User: The target is a DUF6916 family protein from unclassified Nocardioides.

Target sequence: MTDLSRRTVLGASAAGAAVLAAGPVAEASAAPAAKDLYTRRRFTRLRGRTFLLTSPAGSWRVKLTNVNDLTHAARGEQHSFALTFRRATPGPPQGTYTLRRPGFSPTVLFVVPSDRRRRTYEVVVN

Starting minibinder: SEKEFEKEFKKLKKKMKKILKSVDIKGLTKSQRKKAYQKRFSKFLKDITDFRLKRLLTEEFNRFIQ

In silico complex, binder last:
Amino acid sequence: MTDLSRRTVLGASAAGAAVLAAGPVAEASAAPAAKDLYTRRRFTRLRGRTFLLTSPAGSWRVKLTNVNDLTHAARGEQHSFALTFRRATPGPPQGTYTLRRPGFSPTVLFVVPSDRRRRTYEVVVN
Amino acid sequence: SEKEFEKEFKKLKKKMKKILKSVDIKGLTKSQRKKAYQKRFSKFLKDITDFRLKRLLTEEFNRFIQ
């Protein structure tokens, strides 16, 4: 359940669960909570913060350094943007990871190195 | 040159779409289908060393699986 690059998040189901999980499983459509996880503003507010990228193979600390426009999207588009993450040391190979931070609902992202040393990573949301 | 880059990108985009259309998705749920596409796309992307191409192809991939 890791290849949903937009707005579909296992953590989103869990994130809404305190209130929504007791109710009907409207979260089977999960769209409202999942959509809220992939907004530009949510990440822009956390620029400069450190997160963990997690998988069964391990966890890697990354710093969110930038939220950028996509090539063919309107400037500042709320649902189409790129994230840049940075590490001091080489990180994991490309793949799907869960982005975690205290107070931040776990968010599934497809993450790709953007340099040979694997210290800078990009995520495309659209 | 920028023209050669754009030509290579269009070629890779076509190849990517052909590869993804060949993925067997019959009987898969929406979630399983996206997972299958992602797995195949990751394999395709591993052979590409130009990071600008990787980014643009990832943008196209996300559009394909929406």

All structures and effects discussed here come from computation, not from experiment.

How does the binder mutant E59H+I65Y fare?

Expert: In helix 3, E59 rests against target L70 and V124, while I65 has no stable target contact. Predicted binding is weaker, so the starting design remains the incumbent. No reliable binding mode emerges to show which substitution is responsible.

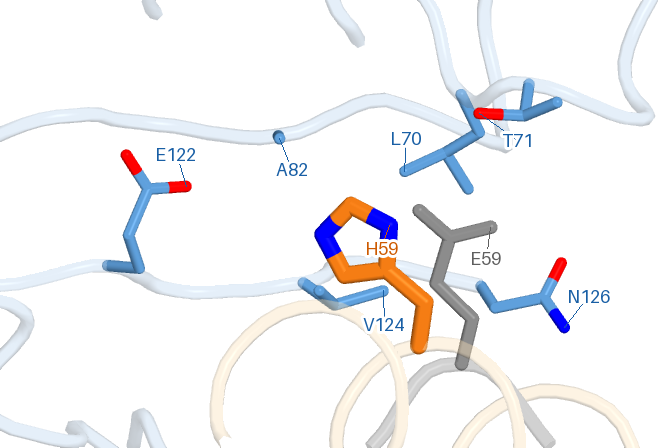
E59H near target L70, T71, E122 and V124, with the old side chain gray, the new one orange and target residues blue. These views use one predicted model apiece and draw its polar contacts as dashes; only those that persist from model to model count as bonds in the text.

User: What about R33Y+F51Y?

Expert: R33 has no consistent partner, while F51 lies along the target loop from P113 to R116. The pair is predicted to be harmful, and its placement is uncertain. The loop may accommodate an added hydroxyl poorly, though R33Y could also matter.

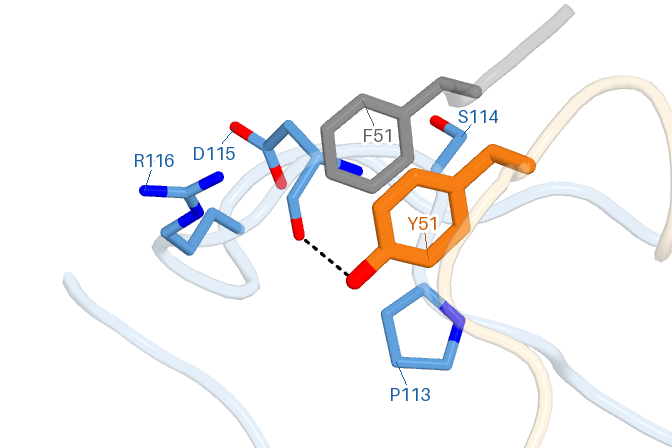
F51Y beside target P113, S114, D115 and R116.

User: And S42A+Q66T?

Expert: S42, in helix 2, hydrogen-bonds through its backbone to target Q94, and the terminal Q66 bonds to the backbone of target N126. The modelled interaction gets much stronger, making this the incumbent. A42 keeps the backbone bond and nestles against target Q94 and F110, while T66 loses the terminal bond. Alanine plausibly suits the aromatic surface better than polar serine, but its effect is not isolated.

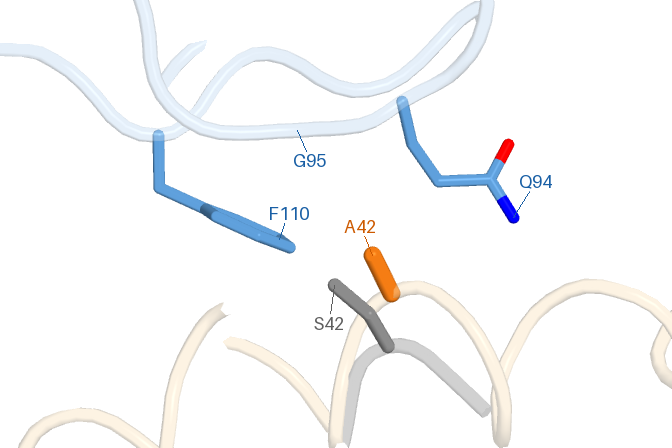
S42A with target Q94, G95 and F110.

User: What does K35D+E59D do?

Expert: K35 makes no lasting contact, and E59 leans on target V124. This mutant is predicted to be strongly deleterious and has no dependable pose. Aspartate at 59 may be too short to reach that valine, although K35D also reverses a charge.

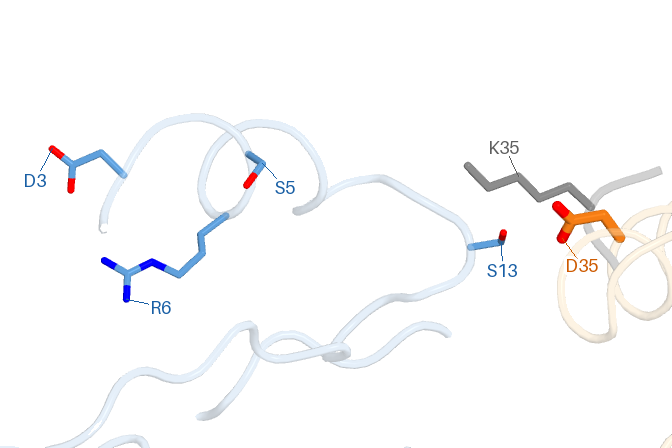
K35D with target D3, S5, R6 and S13.

User: How about F41L alone?

Expert: F41, in helix 2, meets target F110. Predicted binding is much weaker, and the binder cannot be placed with confidence. Leucine is hydrophobic too, so the size or flat face of the ring probably matters.

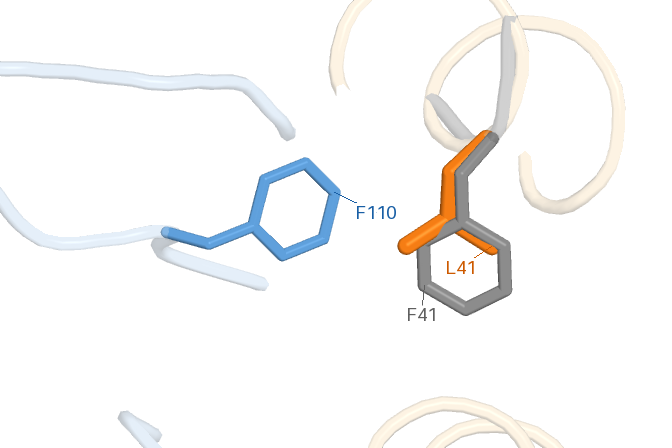
F41L overlaid on the incumbent's pose, beside target F110.

User: What happens with S31L+K35T?

Expert: Neither helix 2 residue steadily engages the target. The modelled interaction gets weaker. The binder shifts position and neither new side chain finds a stable partner, so the contacts offer no clear explanation.

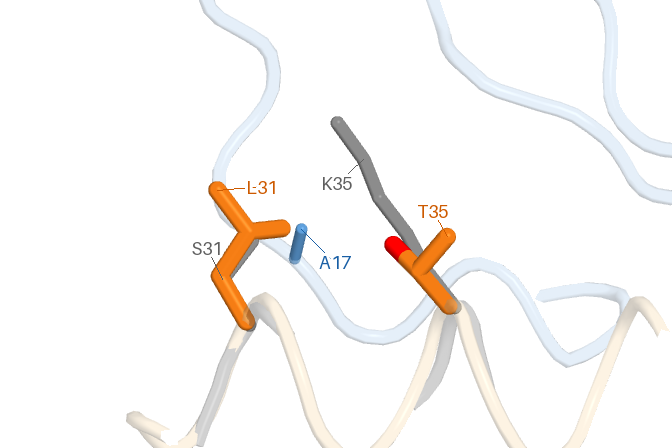
S31L+K35T near target A17, with the old binder overlaid on the new pose.

User: And N62M?

Expert: N62, in helix 3, hydrogen-bonds to the backbone of target V124 and both touches and bonds to target N126. The substitution is predicted to be beneficial and joins the incumbent. M62 gives up those bonds to lie against V124. Binder L56 now meets target T71, and binder E59 bonds to that threonine's side chain and backbone, while binder L45 loses target F110. A flexible nonpolar side chain likely suits the valine and may let the helix settle against the T71 loop.

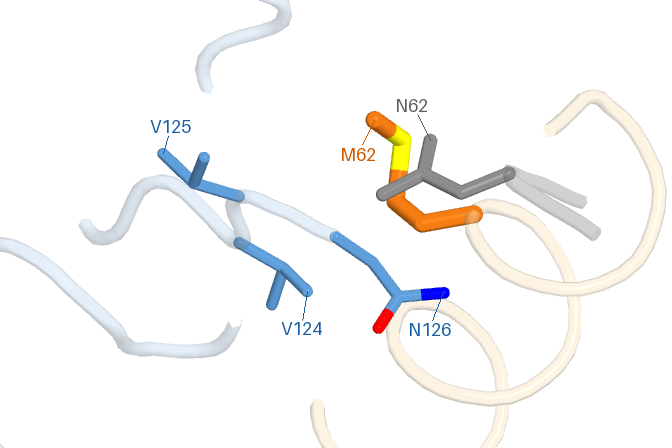
N62M with target V124, V125 and N126.

User: What about K46M+K54D+R55N?

Expert: K46 grazes target Q94, and K54 grazes target Q94, V112 and P113. R55 forms a salt bridge with target E122 and bonds to the backbone of target D69. Predicted binding is far weaker, with no trustworthy pose. Asparagine cannot replace the salt bridge, a likely cost, though all three substitutions remove positive charge.

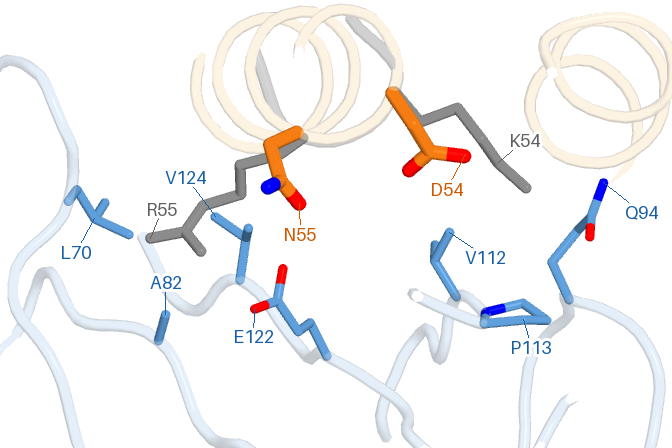
R55N+K54D overlaid on the incumbent's pose, near target Q94, V112, P113 and E122.

User: How does T58M+E59Q fare?

Expert: Both residues touch target V124, and E59 also contacts target L70 and hydrogen-bonds to T71. The pair is predicted to be very harmful, leaving the binding mode unresolved. Methionine may crowd the site, or glutamine may be a poor stand-in for the carboxylate.

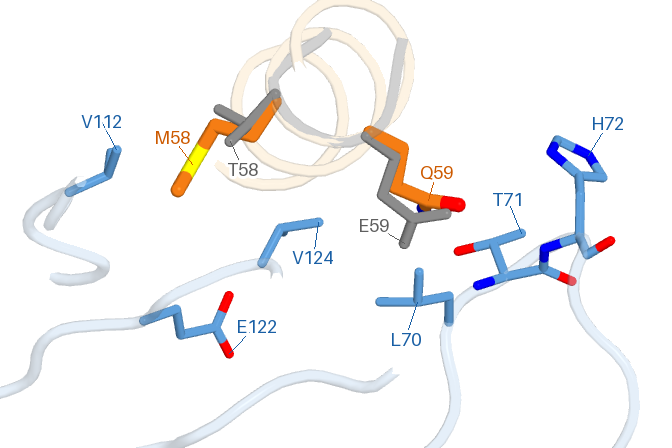
E59Q+T58M overlaid on the incumbent's pose, near target L70, T71, V112 and V124.

User: And A42G+L56F+M62I?

Expert: A42 sits against target Q94 and F110, L56 against target T71, and M62 against target V124. The modelled interaction gets much weaker, and no convincing arrangement appears. Glycine removes a methyl group and may loosen helix 2, while bulky phenylalanine or branched isoleucine may fit poorly. Their effects cannot be separated.

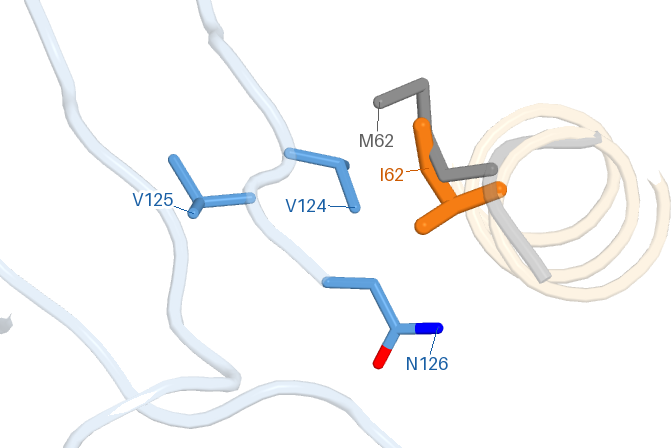
M62I overlaid on the incumbent's pose, with target V124, V125 and N126.

User: What does E59A do by itself?

Expert: E59 spans target L70, T71 and V124, hydrogen-bonding to T71. Shortening it is predicted to be strongly deleterious. The mutant's pose is uncertain, but glutamate likely supplies both reach and hydrogen-bond acceptors, which alanine lacks.

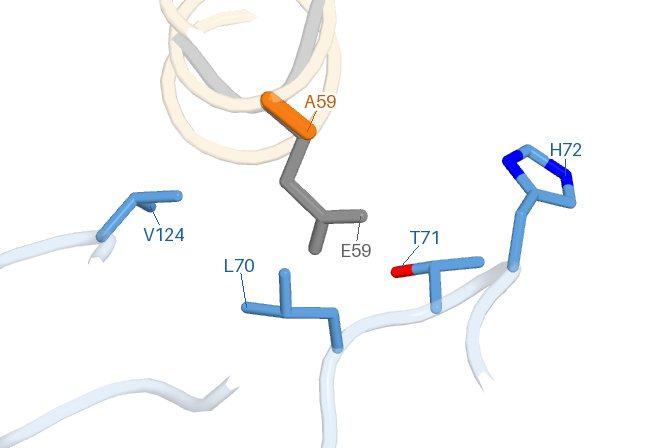
E59A overlaid on the incumbent's pose, with target L70, T71, H72 and V124.

User: What about K13V?

Expert: K13 sits in helix 1 without a regular target partner. Predicted binding is much weaker. V13 has no partner either, so contacts do not explain this. Valine's low helix propensity might disturb the binder's fold.

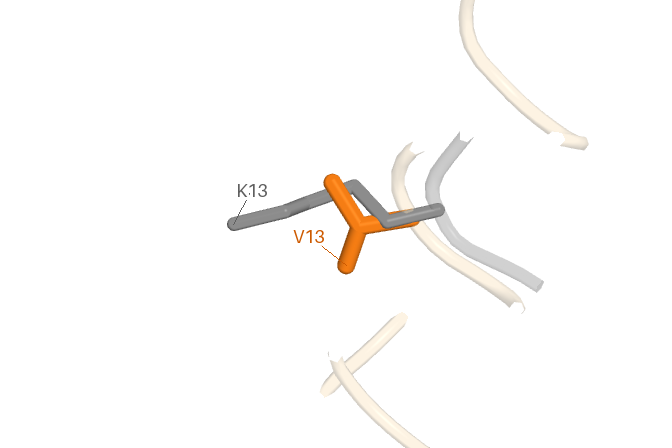
K13V, with no target residue close enough to draw.

User: How about F51L+K54D+E59K?

Expert: F51 covers target P113 to R116, K54 brushes target Q94, V112 and P113, and E59 engages target L70, T71 and V124. The combination is predicted to be very harmful and yields no reliable complex. Losing the ring at 51 or the acceptors at 59 could account for it, as could the charge reversal at 54.

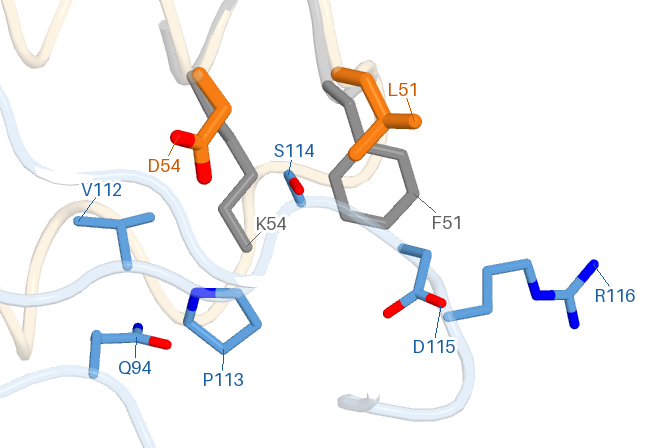
F51L+K54D overlaid on the incumbent's pose, with target Q94 and V112 to R116.

User: What happens with S31F+K35L+K46D?

Expert: In helix 2, S31 and K35 lack stable contacts, and K46 only skims target Q94. Predicted binding is stronger, and this mutant becomes the incumbent. F31 lightly touches target V108, L35 rests on target T96, and D46 hydrogen-bonds to Q94. Leucine against the threonine and a carboxylate accepting a bond from the amide may both contribute, but neither is tested alone.

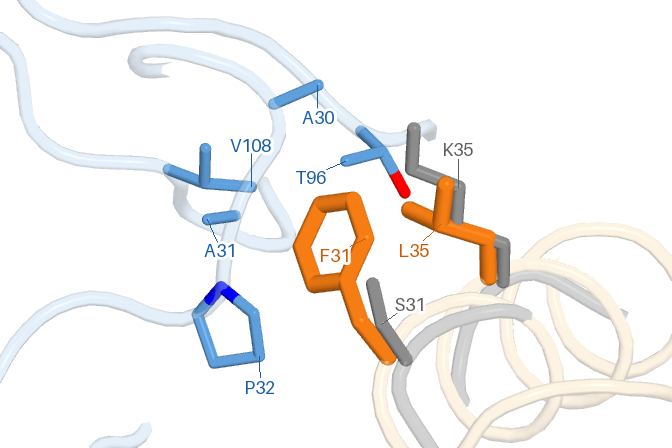
S31F+K35L with target A30, A31, P32, T96 and V108.

User: And M16Q+Q38M+I48V?

Expert: Q38, in helix 2, bonds to target T96 and lies against target F110. M16 in helix 1 and I48 in a loop have no persistent target contacts. The set is predicted to be neutral, so the incumbent stays. M38 touches both T96 and F110 without the hydrogen bond, while binder T58 gains target F110 and binder T66 gains target N126. Added packing may offset the lost bond.

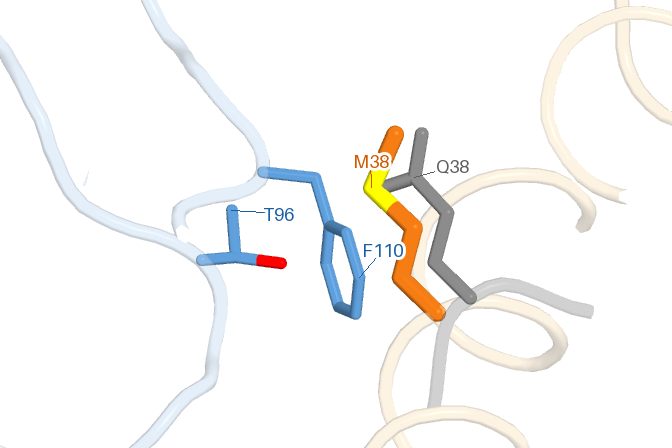
Q38M with target T96 and F110.

User: What does F61H do?

Expert: F61, in helix 3, makes only glancing contact with target F110. The modelled interaction gets far weaker. H61 loses that contact, although binder T66 now rests on target N126. Such small changes hardly explain the result, so the phenylalanine may support the binder's own hydrophobic core in a way polar histidine cannot.

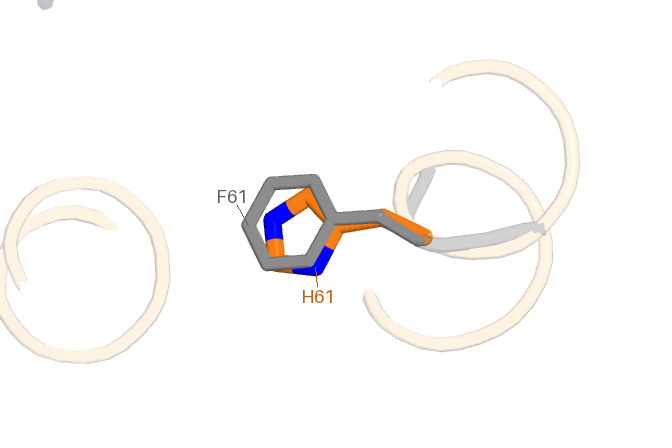
F61H, with the old binder overlaid on the new pose and no target residue close enough to draw.

User: How does F51E+T58I+E59L fare?

Expert: F51 lines the target's P113 to R116 loop, T58 meets target V124, and E59 contacts target L70, T71 and V124. Predicted binding is much weaker, with no well-defined pose. A charge replaces the ring at 51, and leucine at 59 cannot keep the bonds to T71. Either could be costly, as could extra bulk at 58.

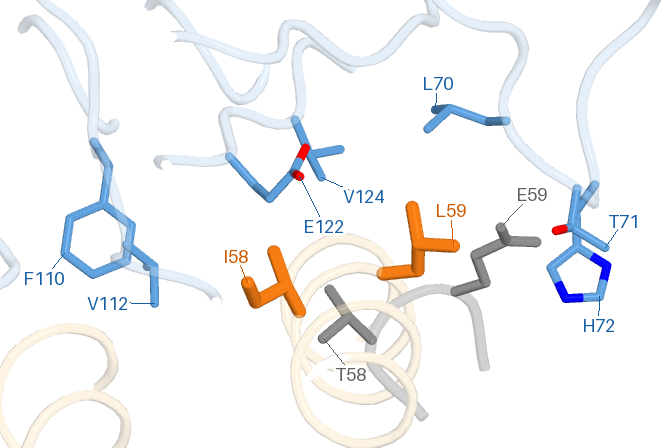
E59L+T58I with target L70, T71, F110 and V124.

User: What about T66A?

Expert: T66, at the binder's end, just brushes target N126. The substitution is predicted to be harmless but brings no gain, so the incumbent stays. A66 makes the same faint contact, suggesting that threonine contributes little here.

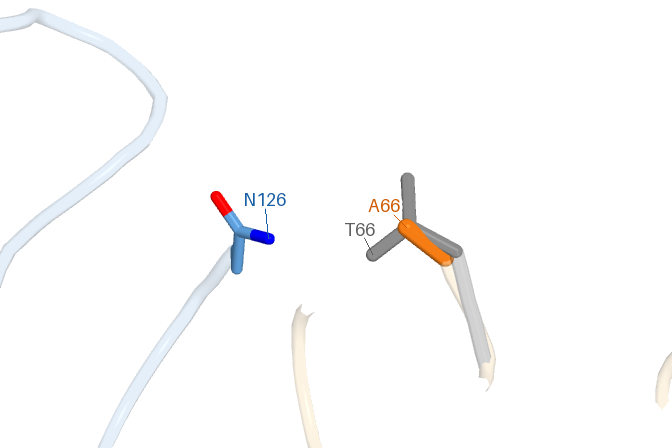
T66A beside target N126, with the old binder overlaid on the new pose.

User: Which design is best overall?

Expert: It carries S31F+K35L+S42A+K46D+N62M+Q66T. Its interface is confidently modelled, and its predicted binding is much stronger than the starting design's.

Final sequence: SEKEFEKEFKKLKKKMKKILKSVDIKGLTKFQRKLAYQKRFAKFLDDITDFRLKRLLTEEFMRFIT

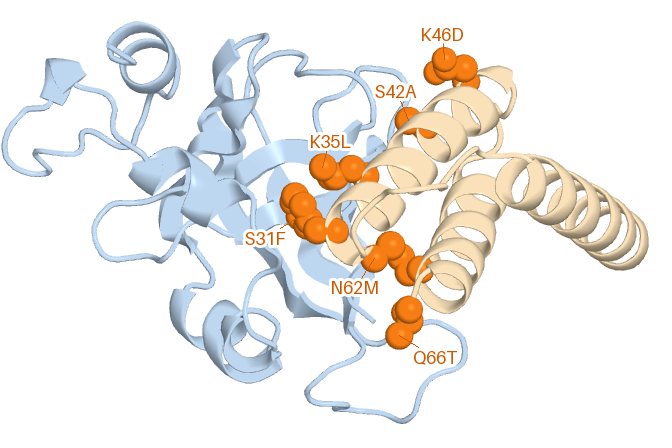
The final complex, with the target pale blue, the binder pale orange and side chains that differ from the start as orange spheres.

User: What does this target want from a binder?

Expert: The predictions favor two helices covering the target's strand residues F110, V112 and V124, with polar bonds around that nonpolar patch. On binder helix 2, they favor aromatic F41 and small A42 against target F110, L45 against V112, L35 against T96, and D46 bonding to Q94, though A42, L35 and D46 each arrive with other substitutions. Position 38 appears to accept glutamine or methionine.

On binder helix 3, they favor F51 along the target's P113 to R116 loop, positive R55 opposite E122, L56 beside T71, and compact T58 and flexible, nonpolar M62 on V124. Binder E59 supplies a long acidic side chain that bonds to target T71, and every mutant replacing it has weaker predicted binding.

Single substitutions argue most directly against leucine at binder position 41, alanine at 59, histidine at 61 and valine at 13, even though the last two positions have little or no target contact. Combined substitutions suggest, less directly, avoiding glycine at 42 and changes to F51, R55 or T58.